Nanobody replacements against ATP synthase subunit delta

The target is ATP synthase subunit delta from a Bacteroidota bacterium: MNESKISVRYAKAIFAYALEKNILEDVKKDFSLIFDVCQKEKDFNTLLESPIVKTSKKQKVVQLIFKEKISSGTLSFLMLVFSNKREIFLSNIARNFLKIYREHKGIKKIFFTSSCEISNDLRQNIQKVIQKEFSDKFEITEQVDENLIGGFVLRIDDHQYDASVLNKLDKIKKELKSLSLEKK

The starting nanobody, numbered sequentially along its chain, is: QVQLQESGGGLVQPGGSLRLSCSASGSDGPLAIMGWYRQALGKQRELVANIFYFGLTYYIDSVKGRFTISRDNAKNMVYLQMNSLKPEDTAVYFCNAVLFIGIFSAEALEYWGQGTQVTVSS

Computed backbone of the complex, before any changes:
């Protein structure tokens, strides 16, 4: 297992709860938002990592941030994470939940890295090309690496690949090249 | 003491557009979240959209694709571009801000504007 058994244990617990209560899609949306906040908002991480801020104060800030954006069940789970002093793992808990979700749905995670931001029209075409070879069971994460010299990088999640997946990936790469993604 | 001043409300026909603006003054630090809530007559106040300091946005489902929130951190301004307006969008729109005071005080303070009326009527 990667870095923390604690993060996996919490992610599995909320995943099982979400299945039992038939609210999996709602909770998945909630953890997508939580993960984005953890990744993109530096002050939030500073709060989580603080050893001197009381748990009750951290909980009040989290309630203010996420109330009316996430379900009450997910919010209660966050309060529990703080009560157990596990908030430093929150980003990893969210990451593991989303991984368990994708495995449950059979969804492949695809990373598309380009040298610059792509237009909405081009994004739609890229999604169509990928959808053509993979059924409706994938998610695309876009990344920009300005150090990338022309073209793009297309990468699939670290899961085991069979020859069928590798063949589909090669076909997608050839088709994306025909969309002139390398002119920039 | 943070004070929020809304502008840009008004009367518009269905399908029209309005742009709301909110200016924040008196902040002693970065406004972690700025955004808009609305309250229609006889209804509870509801979130419309938020934008975090580093640009992460959140929208309720009923406005996705029609409304765009943005902010200018240097000026402490938040904007709501409202396109394809519907009669259901009629409400008083309130600017909202959350000030994160810092790790030592561990306080987040919430501030509200006075509200601006948006009316969508033919």

All structures and binding outcomes here come from computation, and none is measured.

What happens when the binder's CDR2 receives Phe52Ile? The result is a large predicted loss. Phe52 rests against the target's Val37, Glu41 and Ile65, whereas the isoleucine variant cannot be placed on the target with confidence. Both side chains are hydrophobic, so the ring's reach and flat shape probably matter. The starting design remains the baseline, the best design so far.

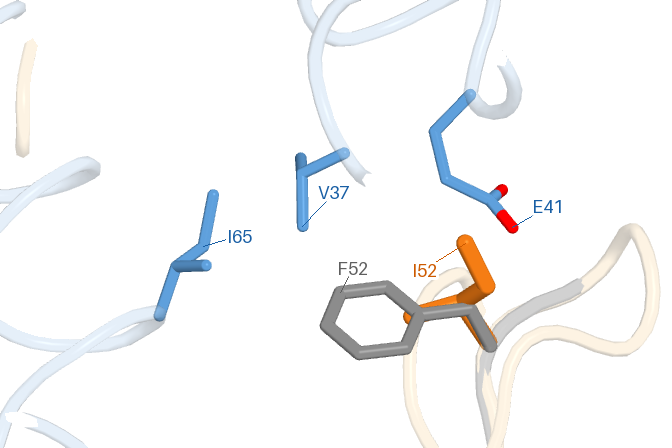
Phe52Ile laid onto the earlier design's pose, with the old side chain gray, the new one orange, and target residues Val37, Glu41 and Ile65 blue. Each close-up shows one of several predicted models, with close polar atoms joined by dashes; the text goes by what most predictions agree on, which may be fewer bonds.

How does Ala106Phe, in CDR3, compare? It is predicted to be neutral and is not kept. Alanine touches the target's Val53 and Lys57; phenylalanine stays on Val53 and trades Lys57 for Leu47 and Val61. There is evidently room for a ring, but no apparent reward for it.

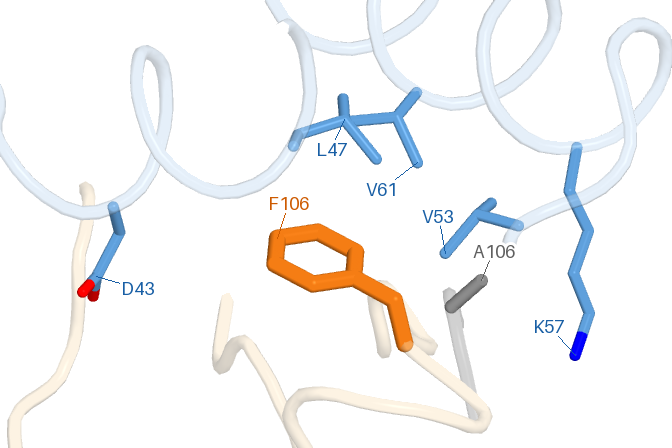
Ala106Phe with target residues Leu47, Val53, Lys57 and Val61.

What does Phe54Arg do in CDR2? This variant is predicted to bind much more tightly and becomes the baseline. Arginine preserves the backbone hydrogen bond to the target's Glu41 and the packing against Glu41 and Lys42, although it brings its positive charge close to that lysine. Elsewhere, binder Tyr58 gains a hydrogen bond to the backbone of target Lys69, and binder Ala106 leaves target Lys57. A flexible, polar side chain may suit this charged surface better than an aromatic ring, but the local contacts hardly explain so large a change.

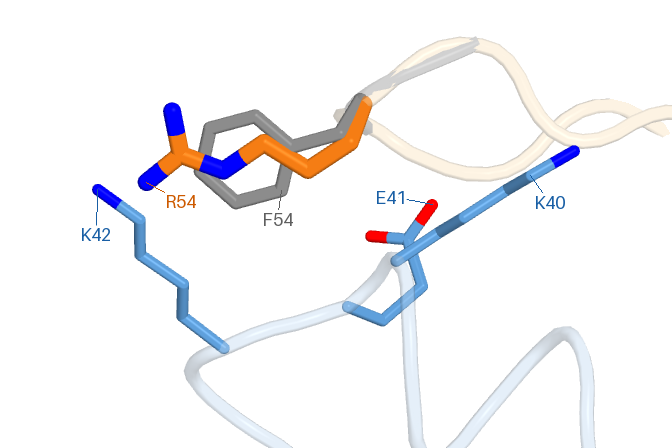
Phe54Arg with target residues Lys40, Glu41 and Lys42.

What follows from Leu56Thr, in the same loop? It gives a predicted gain and is carried forward. Leucine lies against the target's Asp36 and Val37. Threonine keeps Asp36, packs against Glu41 in place of Val37, and hydrogen-bonds to that glutamate through both backbone and side chain. Binder Asn50 also gains a hydrogen bond to target Lys69. A compact side chain with a hydroxyl seems well matched to this acidic spot.

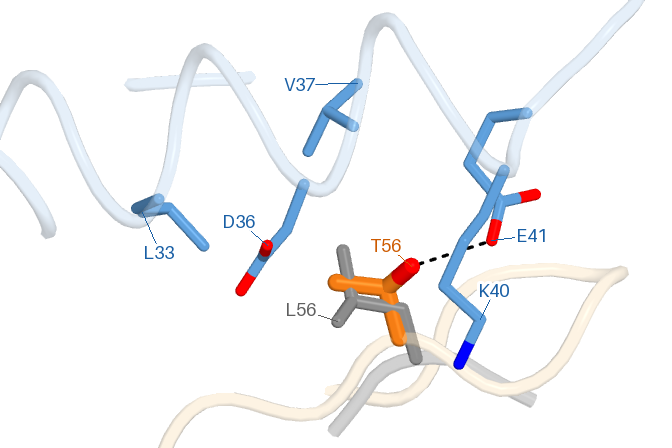
Leu56Thr with target residues Asp36, Val37 and Glu41.

How does the design respond to Ala108Leu in CDR3? The prediction is essentially unchanged, so alanine stays. Leucine settles against the target's Val61 and Leu64, which alanine only grazes, but binder Phe100 loses contact with target Ile65. One hydrophobic contact may simply be bought at the expense of another.

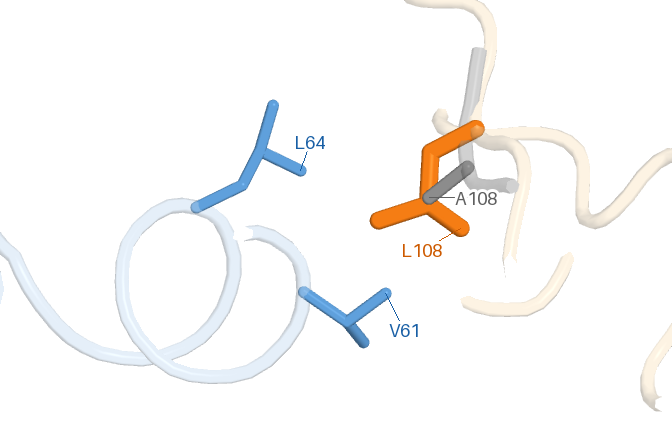
Ala108Leu with target residues Val61 and Leu64.

What is the effect of Gly55Pro in CDR2? It is strongly disfavored by the calculation and is dropped. Either residue merely brushes the target's Glu41, but the binder's neighboring residues shift: Tyr53 gains a backbone hydrogen bond to Glu41, while Thr56 stops packing against it. Proline restricts the backbone and has no amide hydrogen to donate, so it plausibly distorts a turn that relies on glycine's freedom.

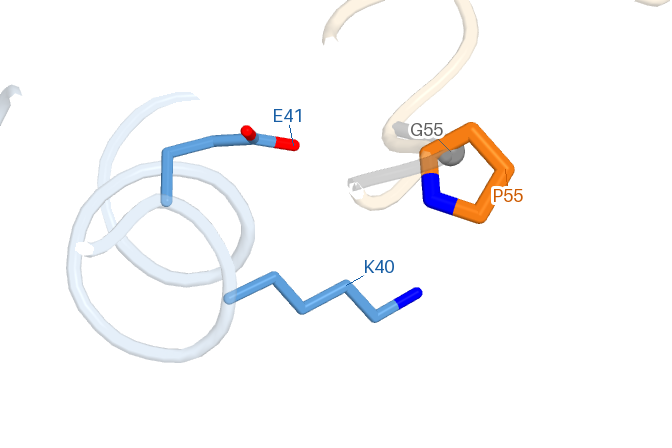
Gly55Pro with target residues Lys40 and Glu41.

How does Thr56Arg fare? Binding is predicted to be far weaker, and threonine stays. Threonine's packing and hydrogen bonds at the target's Asp36 and Glu41 give way to a complex with no reliable placement. Although a positive charge looks complementary to those acids, arginine is probably too long for the position.

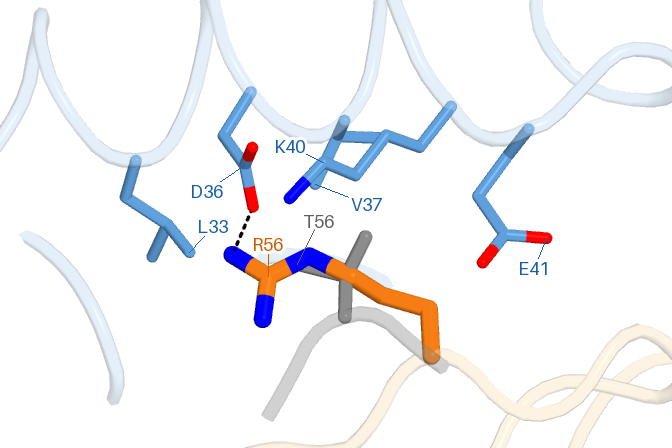
Thr56Arg with target residues Asp36, Val37, Lys40 and Glu41.

What about Arg54Lys? The calculation has no clear preference, and arginine is retained. Lysine keeps the backbone hydrogen bond and packing at the target's Glu41, adds contact with Lys40, and likewise sits near the positive Lys42. The advantage over phenylalanine therefore seems to come from something both share, such as charge or flexibility.

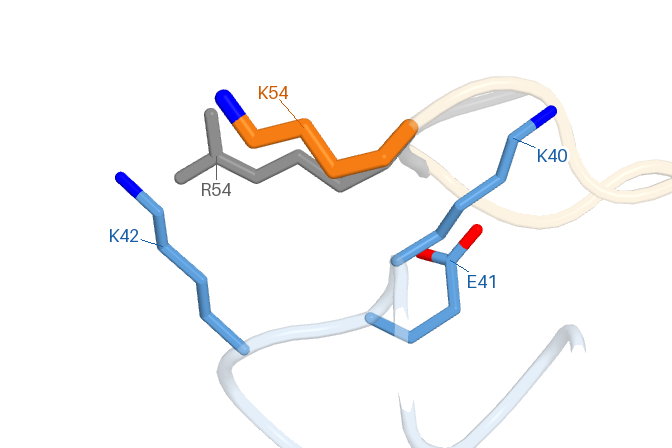
Arg54Lys with target residues Lys40, Glu41 and Lys42.

What does Tyr58Ile, at the end of CDR2, bring? It brings a predicted loss and is set aside. Both side chains contact the target's Leu33 and Lys69, but the hydrogen bond from binder framework residue Tyr37 to target Glu68 disappears. The aromatic ring may help hold this side of the nanobody in position, an effect that its direct partners alone would not reveal.

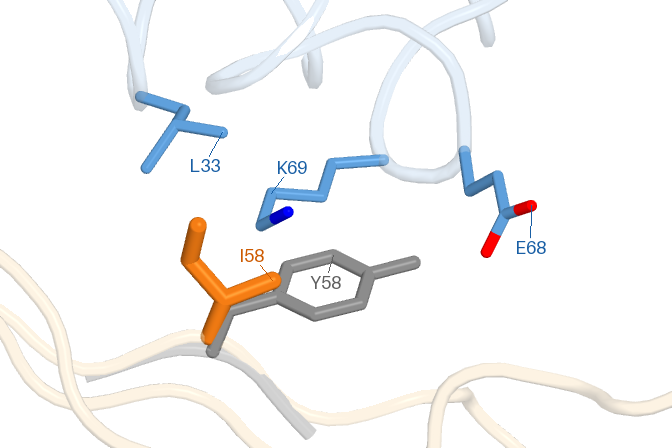
Tyr58Ile with target residues Leu33, Glu68 and Lys69.

What happens with Phe100Met/Leu109Tyr, both in CDR3? The pair is predicted to be beneficial and joins the baseline. Phe100 touches the target's Asp43, Val61 and Ile65, whereas methionine retains only Val61. Position 109 makes no lasting target contact with either side chain. Meanwhile, binder Gly55 gains a backbone hydrogen bond to target Glu41. A subtle reseating of the loops is possible, but neither replacement is tested alone, so neither can take the credit.

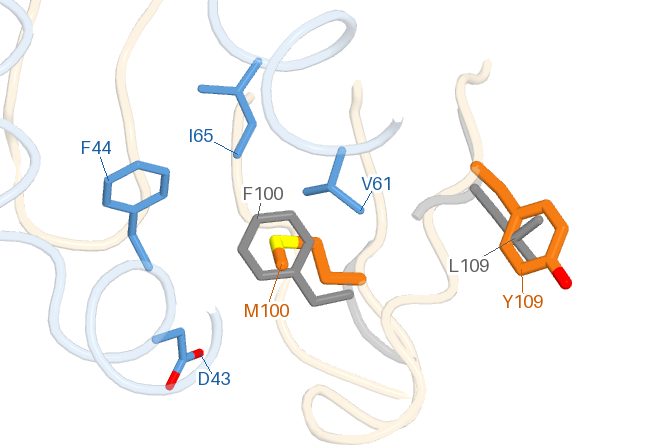
Phe100Met/Leu109Tyr with target residues Asp43, Phe44, Val61 and Ile65.

How does Pro30Arg in CDR1 turn out? It is predicted to bind about as well as the baseline and is not adopted. Proline has no consistent contact with the target, while arginine reaches its Asp43 and forms a salt bridge. Binder Met100, however, loses target Val61. That loss may offset the bridge, which could itself be worth little if exposed to water.

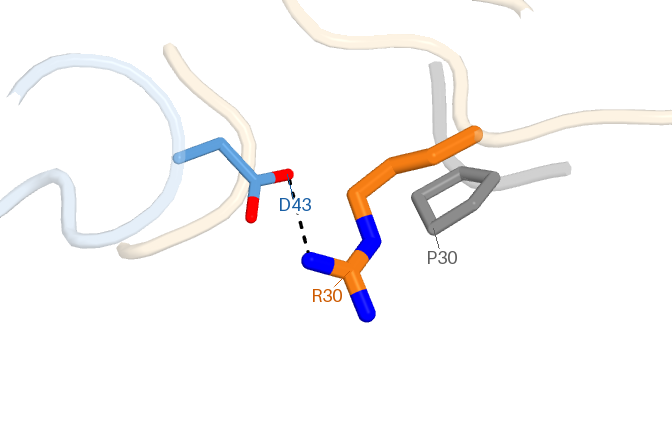
Pro30Arg with target residue Asp43.

What does Tyr58Ile do on the present baseline? It is again predicted to be deleterious, and tyrosine stays. Here tyrosine contacts the target's Lys69, and isoleucine adds Leu33. Binder Ala108 gains packing against target Val61, and binder Tyr37 shifts its hydrogen bond from target Glu68 to Lys69. The repeated loss of the Glu68 bond supports a positioning role for the ring that added contacts do not replace.

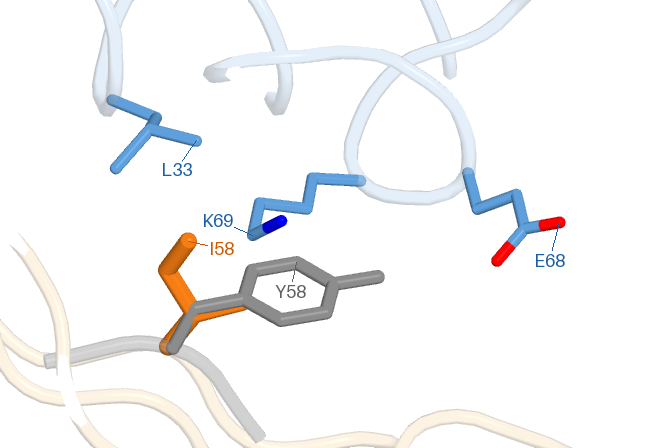
Tyr58Ile with target residues Leu33, Glu68 and Lys69.

What comes of Ser105Asp in CDR3? The round ends with no predicted gain or loss, leaving serine in place. Serine scarcely meets the target's Lys57, whereas aspartate packs against it and forms a salt bridge. Binder Ala108 picks up target Val61, and binder Arg54 lets go of target Lys42. As with position 30, a new ion pair does not translate into a predicted advantage.

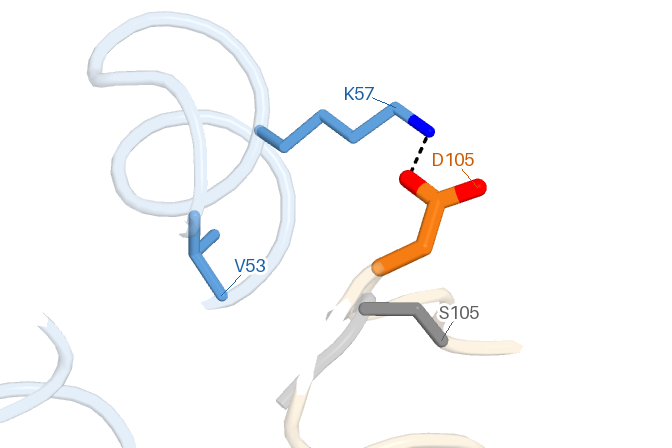
Ser105Asp with target residues Val53 and Lys57.

And the opposite charge, Ser105Arg? This too is predicted to be neutral and is not kept. Arginine replaces serine's glancing contact with a backbone hydrogen bond to the target's Lys57. The binder loses the Glu107 salt bridge to that lysine and the Tyr37 hydrogen bond to target Glu68. Tolerance of either charge suggests that position 105 contributes little. The round also shows that losing the Glu68 bond cannot by itself explain the Tyr58Ile results.

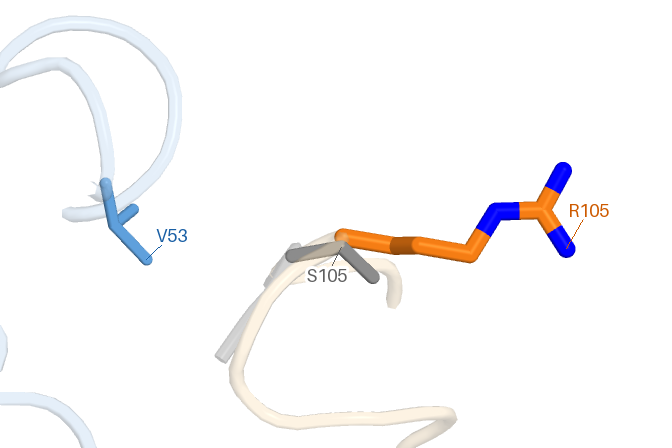
Ser105Arg with target residue Val53.

Where does Thr56Asn leave the design? It causes a large predicted loss and is discarded. Asparagine still packs against and hydrogen-bonds to the target's Glu41, but it exchanges Asp36 for Lys40 and lacks threonine's backbone hydrogen bond. The bond between binder Asn50 and target Lys69 also goes. Polarity alone appears insufficient; threonine's short, branched shape may be what aligns the backbone.

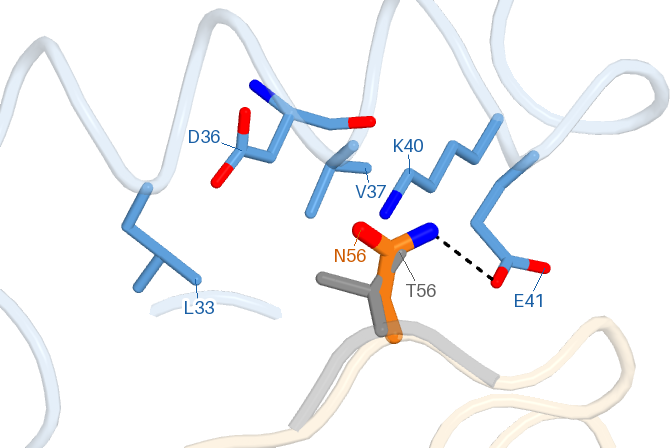
Thr56Asn with target residues Asp36, Lys40 and Glu41.

What is the outcome of Tyr58Ile/Ala108Phe? The calculation heavily disfavors the pair, and the baseline stands. Isoleucine again adds the target's Leu33 to Lys69, while phenylalanine packs against Val61 in place of alanine's light touch on Val61 and Leu64. The binder loses the hydrogen bonds from Tyr37 to target Glu68 and from Asn50 to target Lys69, along with Thr56's packing against target Asp36. The predicted loss exceeds that of Tyr58Ile alone, suggesting that the bulky ring adds strain in this combination, though Ala108Phe is not tested separately.

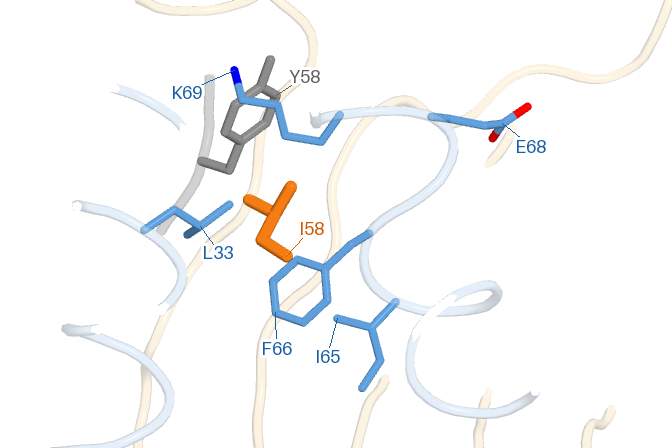
Tyr58Ile with target residues Leu33, Ile65, Phe66, Glu68 and Lys69.

How does Phe104Arg in CDR3 perform? Predicted binding stays about the same, and phenylalanine is retained. The ring only skims the target's Ile52 and Val53, while arginine lies against Ile52. Such different side chains being interchangeable suggests a peripheral position.

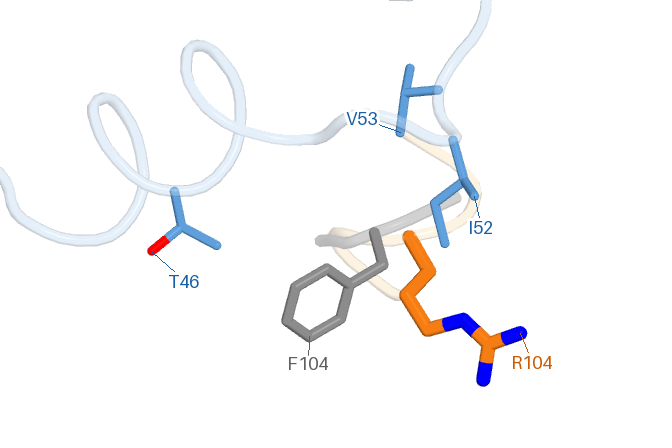
Phe104Arg with target residues Thr46, Ile52 and Val53.

What does Thr56Tyr do? The variant is predicted to bind much more weakly and is not kept. Tyrosine spreads across the target's Leu33, Asp36, Val37, Lys40 and Glu41 and preserves the backbone hydrogen bond, but lacks threonine's side-chain bond to Glu41. Binder Arg54 gains a salt bridge to target Asp43 and leaves Lys40. The broader contact apparently cannot make up for the close fit of a small hydroxyl-bearing residue.

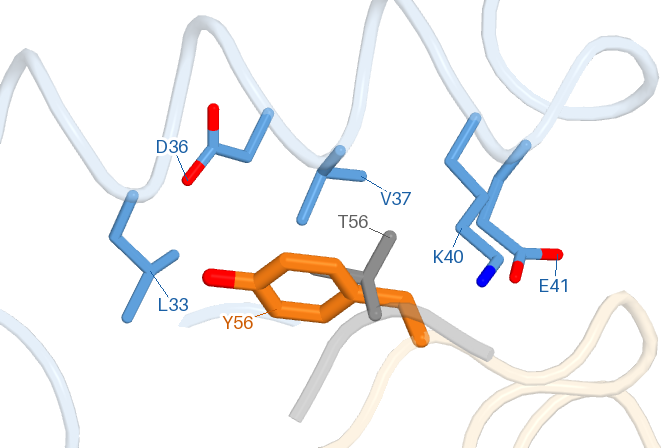
Thr56Tyr with target residues Leu33, Asp36, Val37, Lys40 and Glu41.

The best design carries Phe54Arg/Leu56Thr/Phe100Met/Leu109Tyr, with a confidently modelled interface and a large predicted gain over the start. Its sequence is: QVQLQESGGGLVQPGGSLRLSCSASGSDGPLAIMGWYRQALGKQRELVANIFYRGTTYYIDSVKGRFTISRDNAKNMVYLQMNSLKPEDTAVYFCNAVLMIGIFSAEAYEYWGQGTQVTVSS

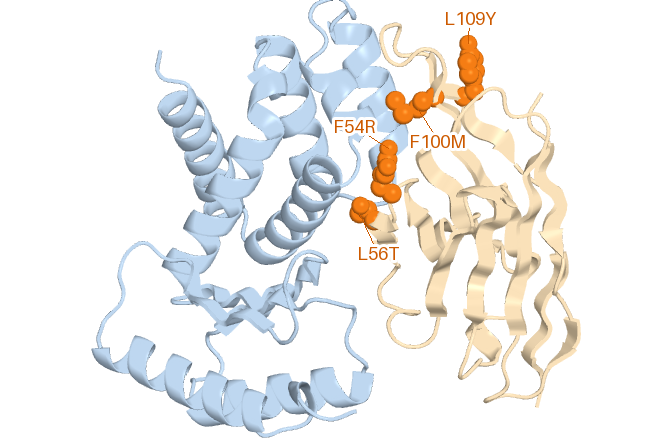
The whole final complex, with the target pale blue, the binder pale orange, and side chains that differ from the start as orange spheres.

The predictions favor, above all, a CDR2 fitted closely around the target's Glu41. On the binder, that means an aromatic ring at 52 against target Val37 and Glu41, arginine or lysine at 54, glycine at 55 and threonine at 56. Positions 54 to 56 all hydrogen-bond to Glu41 through the backbone, and threonine adds its hydroxyl. Tyrosine is preferred at binder position 58 beside target Lys69, where binder Asn50 and Leu47 also make contact, with binder Tyr37 reaching target Glu68.

CDR3 supplies mostly hydrophobic contacts with the target's Thr46, Val53, Val61 and Leu64, and the calculation favors methionine at binder position 100 together with tyrosine at 109. The single replacements at binder positions 30, 104, 105, 106 and 108 offer no predicted benefit, even when they add packing or a salt bridge. What the predictions disfavor is isoleucine in place of the ring at 52 or 58, especially the latter with phenylalanine at 108, proline at 55, and any of the tested alternatives to threonine at 56, whether larger or merely polar.